User: What surface of the target, a thioredoxin domain-containing protein from unclassified Acidobacteriota, does this antibody Fv cover?

Target: MAAGEIGSRLPDFSVNDLRGNALSSANFRGKVVLIDFWATWCQPCKKEMPGYQKLADTYGPRGLVVIGFKFDNMPDTEDPLQFAKSIGVHYPLAVATEDVRQRFGGIEGLPTTMIYDRDGILRTKVIGFEYAEKIEQALKPLL

Starting design: VH: QVQLVESGAEVKKPGSSVKVSCKASGGIYALYFVSWVRQAPGRGLEWMGRFSHIFGITNYAQNFPGRVTITADKSTSTVYMELRSLTSDDTAVYYCARLKQMIYMDVWGQGTMVTVSS VL: AIRMTQSPSTLSASVGDRVTITCRASQTIYDFLAWYQQKPGKAPKLLIYDASSLQSGVPSRFSGSGSGTEFTLTISSLQPDDFATYYCQQTDKRFKSTFGQGTRLEIK

A model of the two together, with the target as the first chain:
Amino acid sequence: MAAGEIGSRLPDFSVNDLRGNALSSANFRGKVVLIDFWATWCQPCKKEMPGYQKLADTYGPRGLVVIGFKFDNMPDTEDPLQFAKSIGVHYPLAVATEDVRQRFGGIEGLPTTMIYDRDGILRTKVIGFEYAEKIEQALKPLL
Amino acid sequence: QVQLVESGAEVKKPGSSVKVSCKASGGIYALYFVSWVRQAPGRGLEWMGRFSHIFGITNYAQNFPGRVTITADKSTSTVYMELRSLTSDDTAVYYCARLKQMIYMDVWGQGTMVTVSS
Amino acid sequence: AIRMTQSPSTLSASVGDRVTITCRASQTIYDFLAWYQQKPGKAPKLLIYDASSLQSGVPSRFSGSGSGTEFTLTISSLQPDDFATYYCQQTDKRFKSTFGQGTRLEIK
């Protein structure tokens, strides 16, 4: 099963988040993992991310992990941490380097949301903006 | 300062094709996201499609099925829109526009008049 | 495709008037809405993005409001330079856009 296709596994990664904290895929064994690819120049990403923060708050105790990977292939239009602060987002944010993007099978557009189940299997992939309520419907059965 | 310069006016016969160019001046990011919009005389604006240079993909309006192709040439900072199987209903001014934040048209070309007549 | 309906189609007003133009979406577009001004023979000009954010260089007498399905463009004190046609535009989650049919603002 090719990376980034439904049924593929959560790729191995070990990076530092934007605050300098370690972020490793090994730490998420047994968790439902929501990966969101975004950028500071992506307005639909900006509109989507507060809903994902609410999902992280609501379902974190039930084993949801939310991680944002920021594209680095174009200059930021504002400081990424100030961007996150302005919309109330504080789940882990890291850089989606070319290596990270390739490990996820290449990312074809922004935003892109990927939901992996507790066995690390990709169950949902959405390219483009999606309502948080619909994302919630996809992730709840996996918890 | 970003400017978009389109190719000159064209007169075409029904059944032919037209290819309009849109060349960006200014910064490297001018053509990362481009839309094409047309306007028939006395009519409103009609979105035709969108090119994402960053991702190499195109989104097309449903009302031009199979008739529109949008392409780009990175080396010349130029985006093209080709409309095939022309009819008199395709007589319009064709605009290219750069997209702010992936979706909002903040810089427009001057427009290219395409007249389709037999 | 999401339909955008503007009202009124034509509006007559005097210099100094407060003018309001409405745009309705056939389904929610959150606030992914822009307003454009177009004068005859010219390309459109972006006025408002994200439903309410003023584009750089646009006079502060222009403002936008709304979310979901109903949006308004307001000109607080009409100037002679504001005589134009106005369009709303949405972009959906698949990056397809549609325009409203336009509102022609005429001076009385």

Model: It covers mostly loops, with the start of a helix between them. The heavy chain lies over Trp41, Met74 and Leu110, the light chain over Phe129 and Tyr131, and both reach the helix bearing Gln43, Pro44 and Lys47. Binder residues take H: or L: and are numbered sequentially along each chain; target residues have no prefix.

Every complex here is a computed model, and every outcome a prediction rather than a measurement. Each mutant is compared with the template, the best design so far, and its swaps carry forward only if it becomes the new template.

User: What does isoleucine in place of H:Phe33 do?

Model: It is predicted to be harmless, with no gain, so the template stays. In CDR-H1, the phenylalanine rests against Trp41. Isoleucine loses that contact, but H:Ile54 picks up Trp41 and L:Phe95 reaches Ile127, which may compensate.

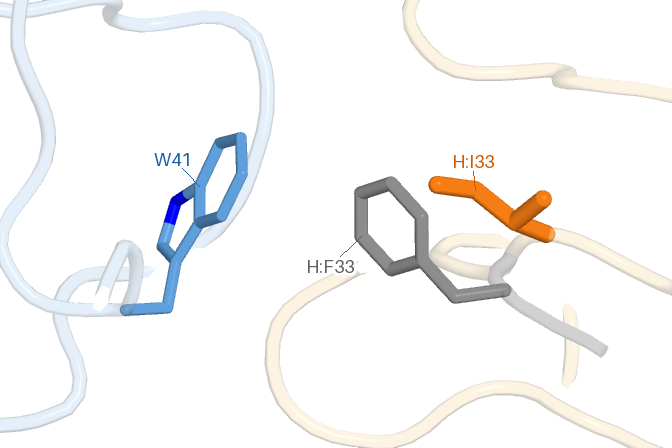
Isoleucine in place of H:Phe33 near Trp41, with the old side chain gray, the new one orange and target residues blue. Throughout, dashed lines are the polar contacts of just the one model drawn; the discussion ignores those that don't recur across predictions.

User: And asparagine in place of L:Asp31, with isoleucine in place of L:Phe32?

Model: That pair is predicted to be very harmful and is dropped. In the template's CDR-L1, the aspartate forms a salt bridge with Lys47, while the phenylalanine lies against Pro44, Lys47 and Phe129. The mutant cannot be placed reliably, so its contacts are unknown. Losing the charge, the ring or both could be responsible.

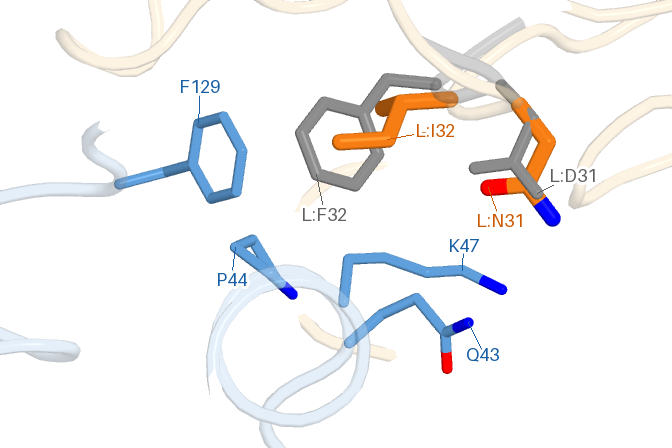
Asparagine in place of L:Asp31 and isoleucine in place of L:Phe32, with Gln43, Pro44, Lys47 and Phe129.

User: How about glycine in place of H:Ile57, plus methionine in place of H:Gln101?

Model: Together they are predicted to be helpful, and this mutant becomes the template. H:Ile57 in CDR-H2 only grazes Glu108, and glycine has no lasting contact. In CDR-H3, methionine keeps glutamine's contact with Gln43 and adds Trp41. A flexible, nonpolar chain suits an aromatic neighbour, though neither swap can be credited alone.

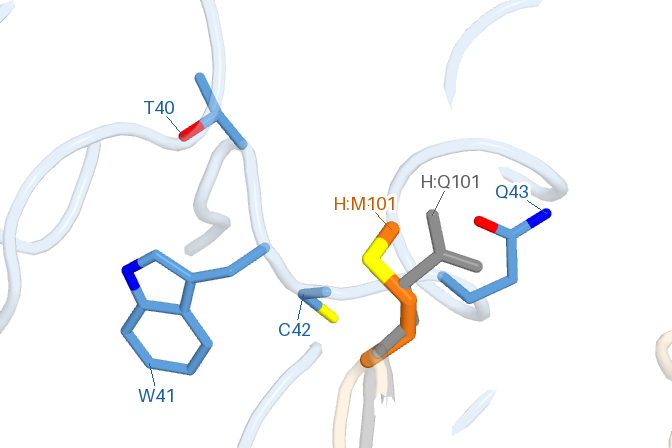
Methionine in place of H:Gln101, beside Thr40, Trp41, Cys42 and Gln43.

User: What happens with serine in place of H:Tyr29?

Model: The swap is predicted to be harmless but no improvement, so tyrosine stays. Its ring, in CDR-H1, touches Met74 and Pro75. Serine gives up both, while H:Ile103 gains Gln43. The ring's contacts seem dispensable.

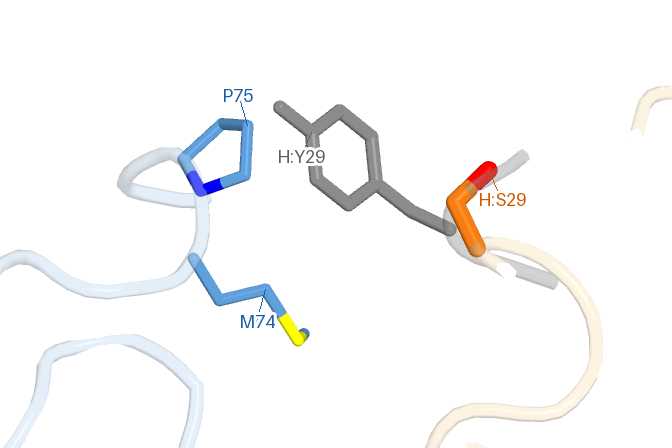
Serine in place of H:Tyr29, near Met74 and Pro75.

User: Suppose we put glycine in place of H:Met101 and asparagine in place of L:Arg94?

Model: This mutant, predicted to be helpful, takes over as template. Methionine's side-chain contacts with Trp41 and Gln43 give way to a hydrogen bond between the backbones of glycine and Gln43. Removing the side chain may let the loop sit closer, apparently offsetting the lost touches of H:Ile54 on Asn73 and L:Asp31 on Lys47, whose salt bridge survives. Neither residue at L:94, in CDR-L3, holds a target contact, but an indirect contribution remains possible.

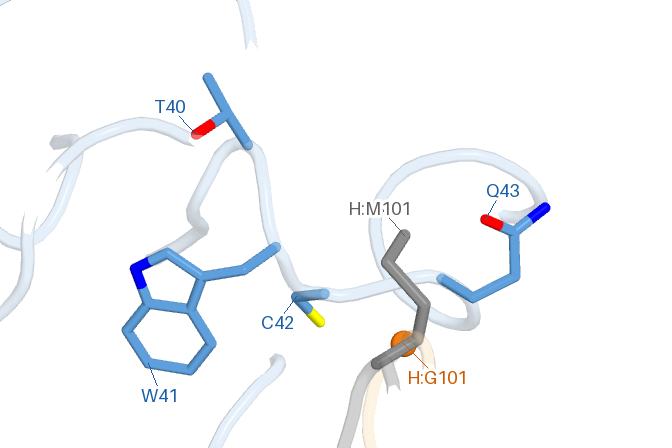
Glycine in place of H:Met101, beside Thr40, Trp41, Cys42 and Gln43.

User: What about isoleucine in place of H:Tyr29?

Model: It is predicted to be harmless, about level with the template, which stands. Like serine, isoleucine loses Met74 and Pro75, so this position appears to tolerate both polar and nonpolar replacements.

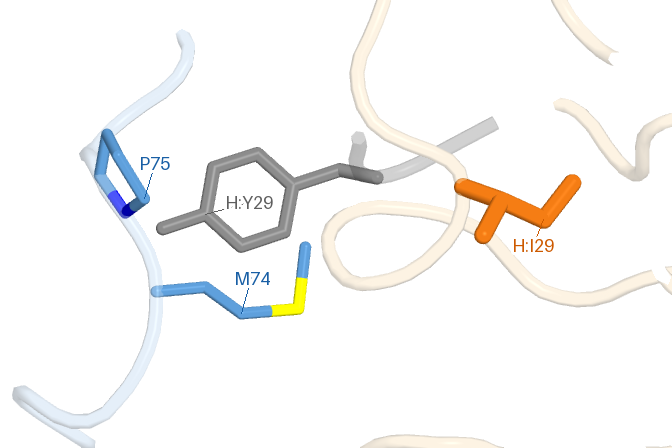
Isoleucine in place of H:Tyr29, near Met74 and Pro75.

User: And tryptophan in place of H:Ile54, with threonine in place of L:Phe32?

Model: The combination is predicted to be severely harmful, and neither swap is kept. H:Ile54 in CDR-H2 nestles against Trp41 and Met74, where tryptophan might be too bulky. Threonine removes the ring that meets Pro44, Lys47 and Phe129. With no trustworthy model of this complex, the blame cannot be divided.

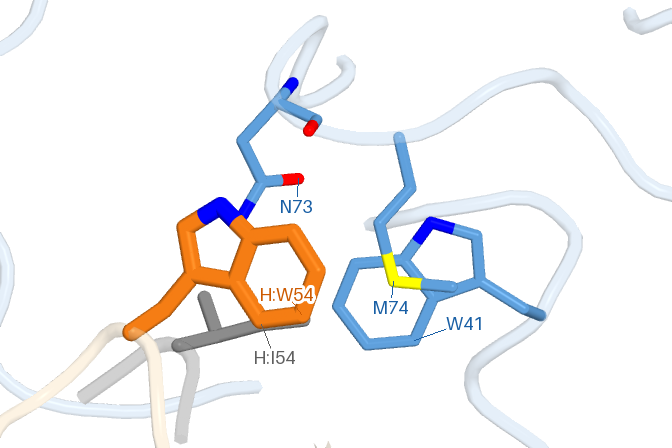
Tryptophan in place of H:Ile54, with Trp41, Asn73 and Met74.

User: How does histidine in place of L:Asp92 fare?

Model: It is predicted to be helpful and joins the template. The aspartate, in CDR-L3, has no stable partner on the target. Histidine both lies against Tyr131 and hydrogen-bonds to it, and L:Asp50 gains a salt bridge with Lys47. A polar ring plausibly suits tyrosine, which offers an aromatic face and a hydroxyl. Here the gain belongs to a single swap.

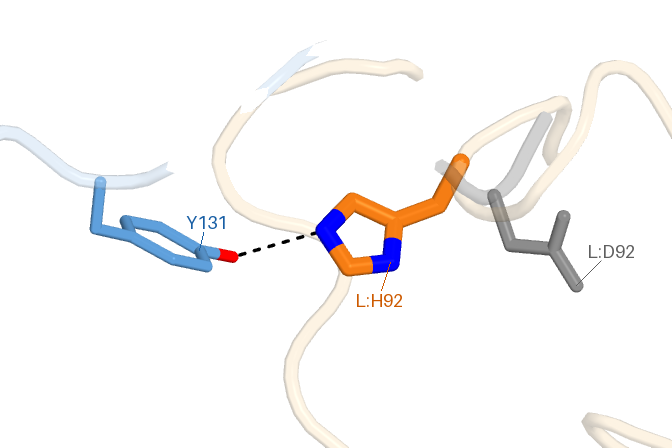
Histidine in place of L:Asp92, beside Tyr131.

User: What of threonine in place of L:Tyr30, with tyrosine in place of L:Asp31?

Model: These are predicted to be harmful, so the template holds. Threonine preserves the CDR-L1 contacts with Phe129 and Tyr131. The new tyrosine touches Lys47 but cannot replace aspartate's salt bridge. That lost charge pairing is the likelier cause, although the swaps come together.

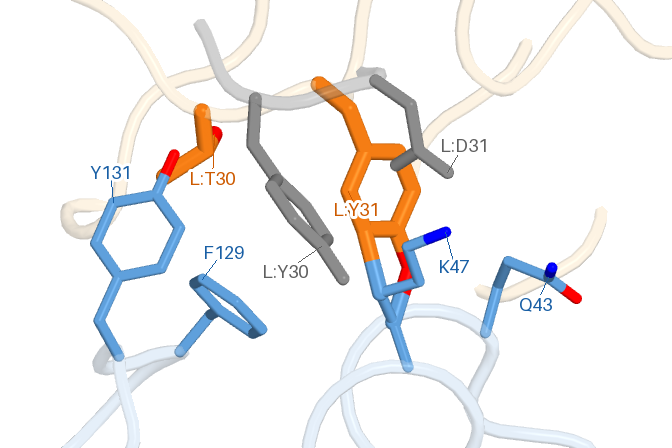
Threonine in place of L:Tyr30 and tyrosine in place of L:Asp31, with Gln43, Lys47, Phe129 and Tyr131.

User: And tyrosine in place of L:Phe32?

Model: Though it adds only a hydroxyl, it is predicted to be very harmful and is discarded. Tyrosine retains Pro44, Lys47 and Phe129 and adds Tyr131. Nearby, L:Tyr30 loses Phe129, L:Lys93 gains it, and L:Phe95 gains Gly128 and Phe129. These contacts don't explain the drop. Perhaps the hydroxyl is buried without a partner, in a spot that fits phenylalanine closely.

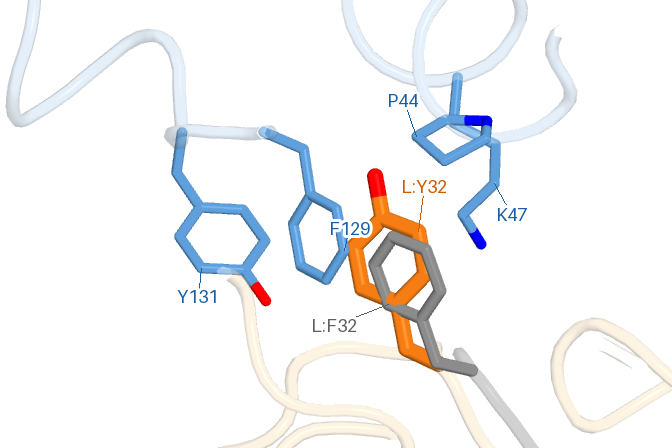
Tyrosine in place of L:Phe32, among Pro44, Lys47, Phe129 and Tyr131.

User: What comes of lysine in place of H:Tyr32 and threonine in place of H:Phe33?

Model: This mutant is predicted to be strongly harmful, leaving the template unchanged. Lysine keeps tyrosine's contact with Met74 and adds Trp41, threonine loses Trp41, and H:Ile54 gains a backbone hydrogen bond to Asn73. Isoleucine at H:33 also loses Trp41 without penalty, so that loss alone seems insufficient. Putting a charge and a polar group beside nonpolar residues may be the trouble.

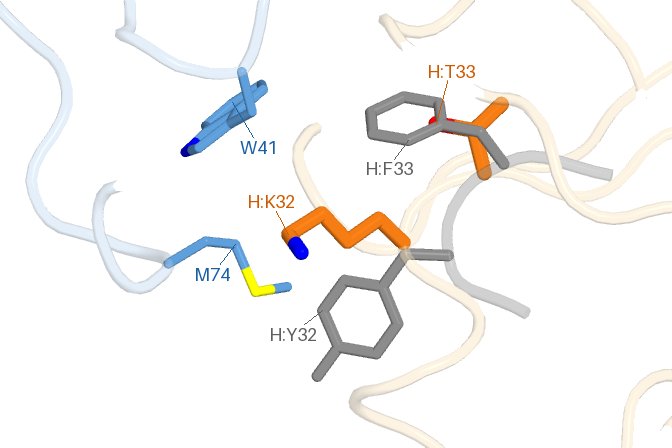
Lysine in place of H:Tyr32 and threonine in place of H:Phe33, with Trp41 and Met74.

User: How about alanine in place of L:Tyr30 and glutamate in place of L:Gln55?

Model: The two are predicted to be helpful, giving a new template. Alanine keeps Tyr131 but releases Phe129, and L:Lys93 now lies against both rings, possibly because it has more room. Neither residue at L:55, in CDR-L2, engages the target steadily, and its share of the gain is unknown.

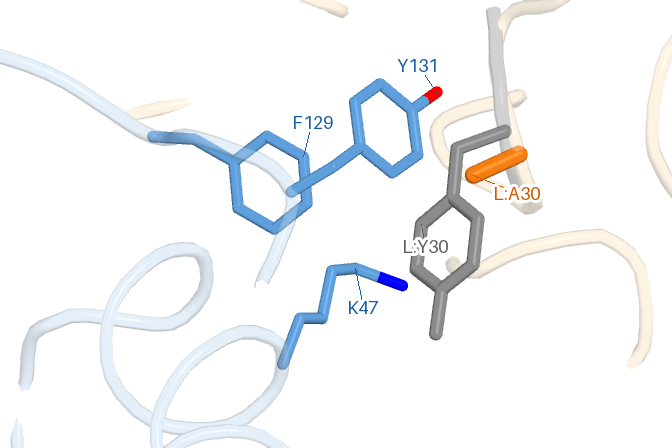
Alanine in place of L:Tyr30, with Lys47, Phe129 and Tyr131.

User: And glutamine in place of both H:Tyr29 and H:Phe55?

Model: Doing both is predicted to be harmful, so neither carries forward. H:Gln29 loses Met74 and Pro75, as the tolerated serine and isoleucine do, which points toward H:55 in CDR-H2. There phenylalanine spans Phe71, Glu108, Gly109 and Leu110. Glutamine keeps the last two, adds Trp41 and hydrogen-bonds to the Leu110 backbone, seemingly a poor trade for the ring.

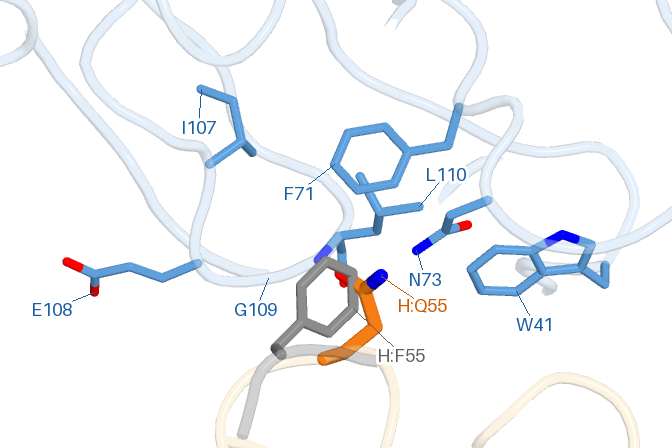
Glutamine in place of H:Phe55, with Trp41, Phe71, Asn73 and Ile107 through Leu110.

User: What about aspartate in place of L:His92, with tyrosine in place of L:Phe95?

Model: The pairing is predicted to be harmful and is set aside. Aspartate gives up both interactions with Tyr131. Also in CDR-L3, tyrosine trades phenylalanine's Ile127 and Gly128 for Pro44 and a hydrogen bond to the Leu110 backbone. L:Ala30 gains Phe129, but L:Lys93 loses Tyr131 and L:Asp50 its salt bridge. Undoing the helpful histidine could account for the decline, leaving tyrosine's own effect uncertain.

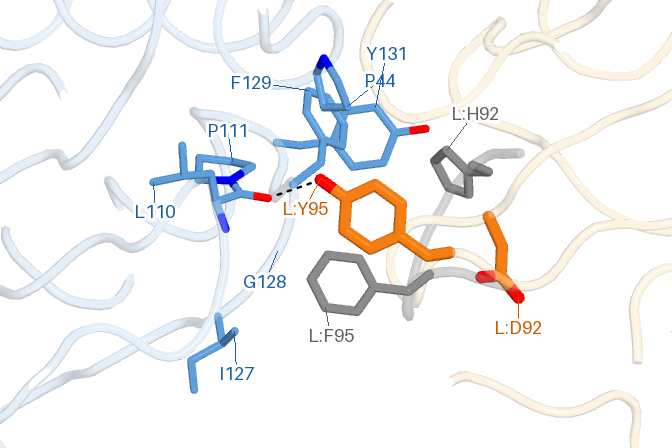
Aspartate in place of L:His92 and tyrosine in place of L:Phe95, with Pro44, Leu110, Ile127, Gly128 and Tyr131 among the target residues.

User: Which design is best overall?

Model: The template carrying H:Gly57, H:Gly101, L:Ala30, L:Glu55, L:His92 and L:Asn94. It is predicted to be far better than the start, with a confidently modelled interface.

Final design: VH: QVQLVESGAEVKKPGSSVKVSCKASGGIYALYFVSWVRQAPGRGLEWMGRFSHIFGGTNYAQNFPGRVTITADKSTSTVYMELRSLTSDDTAVYYCARLKGMIYMDVWGQGTMVTVSS VL: AIRMTQSPSTLSASVGDRVTITCRASQTIADFLAWYQQKPGKAPKLLIYDASSLESGVPSRFSGSGSGTEFTLTISSLQPDDFATYYCQQTHKNFKSTFGQGTRLEIK

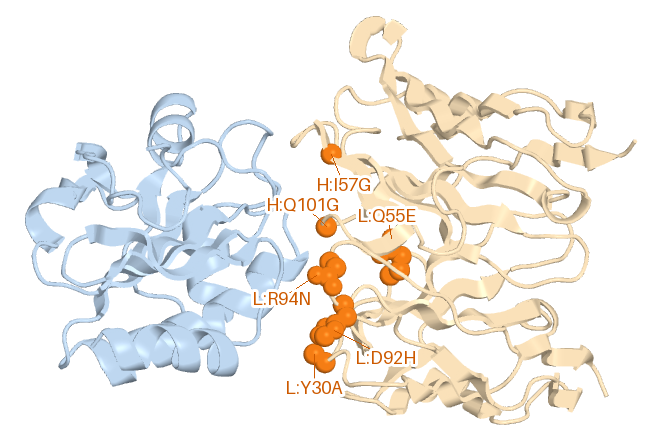
The whole final complex, with the target pale blue, the binder pale orange and side chains that differ from the start as orange spheres.

User: So what does this target want from a binder?

Model: The predictions most clearly favor phenylalanine at L:32, against Pro44, Lys47 and Phe129, and histidine at L:92 for Tyr131. They also favor acids at L:31 and L:50 facing Lys47, and a nonpolar ring at H:55 by Phe71 and Leu110. H:Tyr32, H:Phe33 and H:Ile54 cover Trp41 and Met74, assisted at Trp41 by H:Met102, which is never varied. Small residues appear to suit H:101, at the Gln43 backbone, and L:30, beside Tyr131, though each arrives with another swap. H:29 is permissive.

The predictions argue against even an added hydroxyl at L:32 and, less certainly, against removing the charge at L:31, adding bulk at H:54, or replacing the rings at H:32, H:33 and H:55 with charged or polar side chains.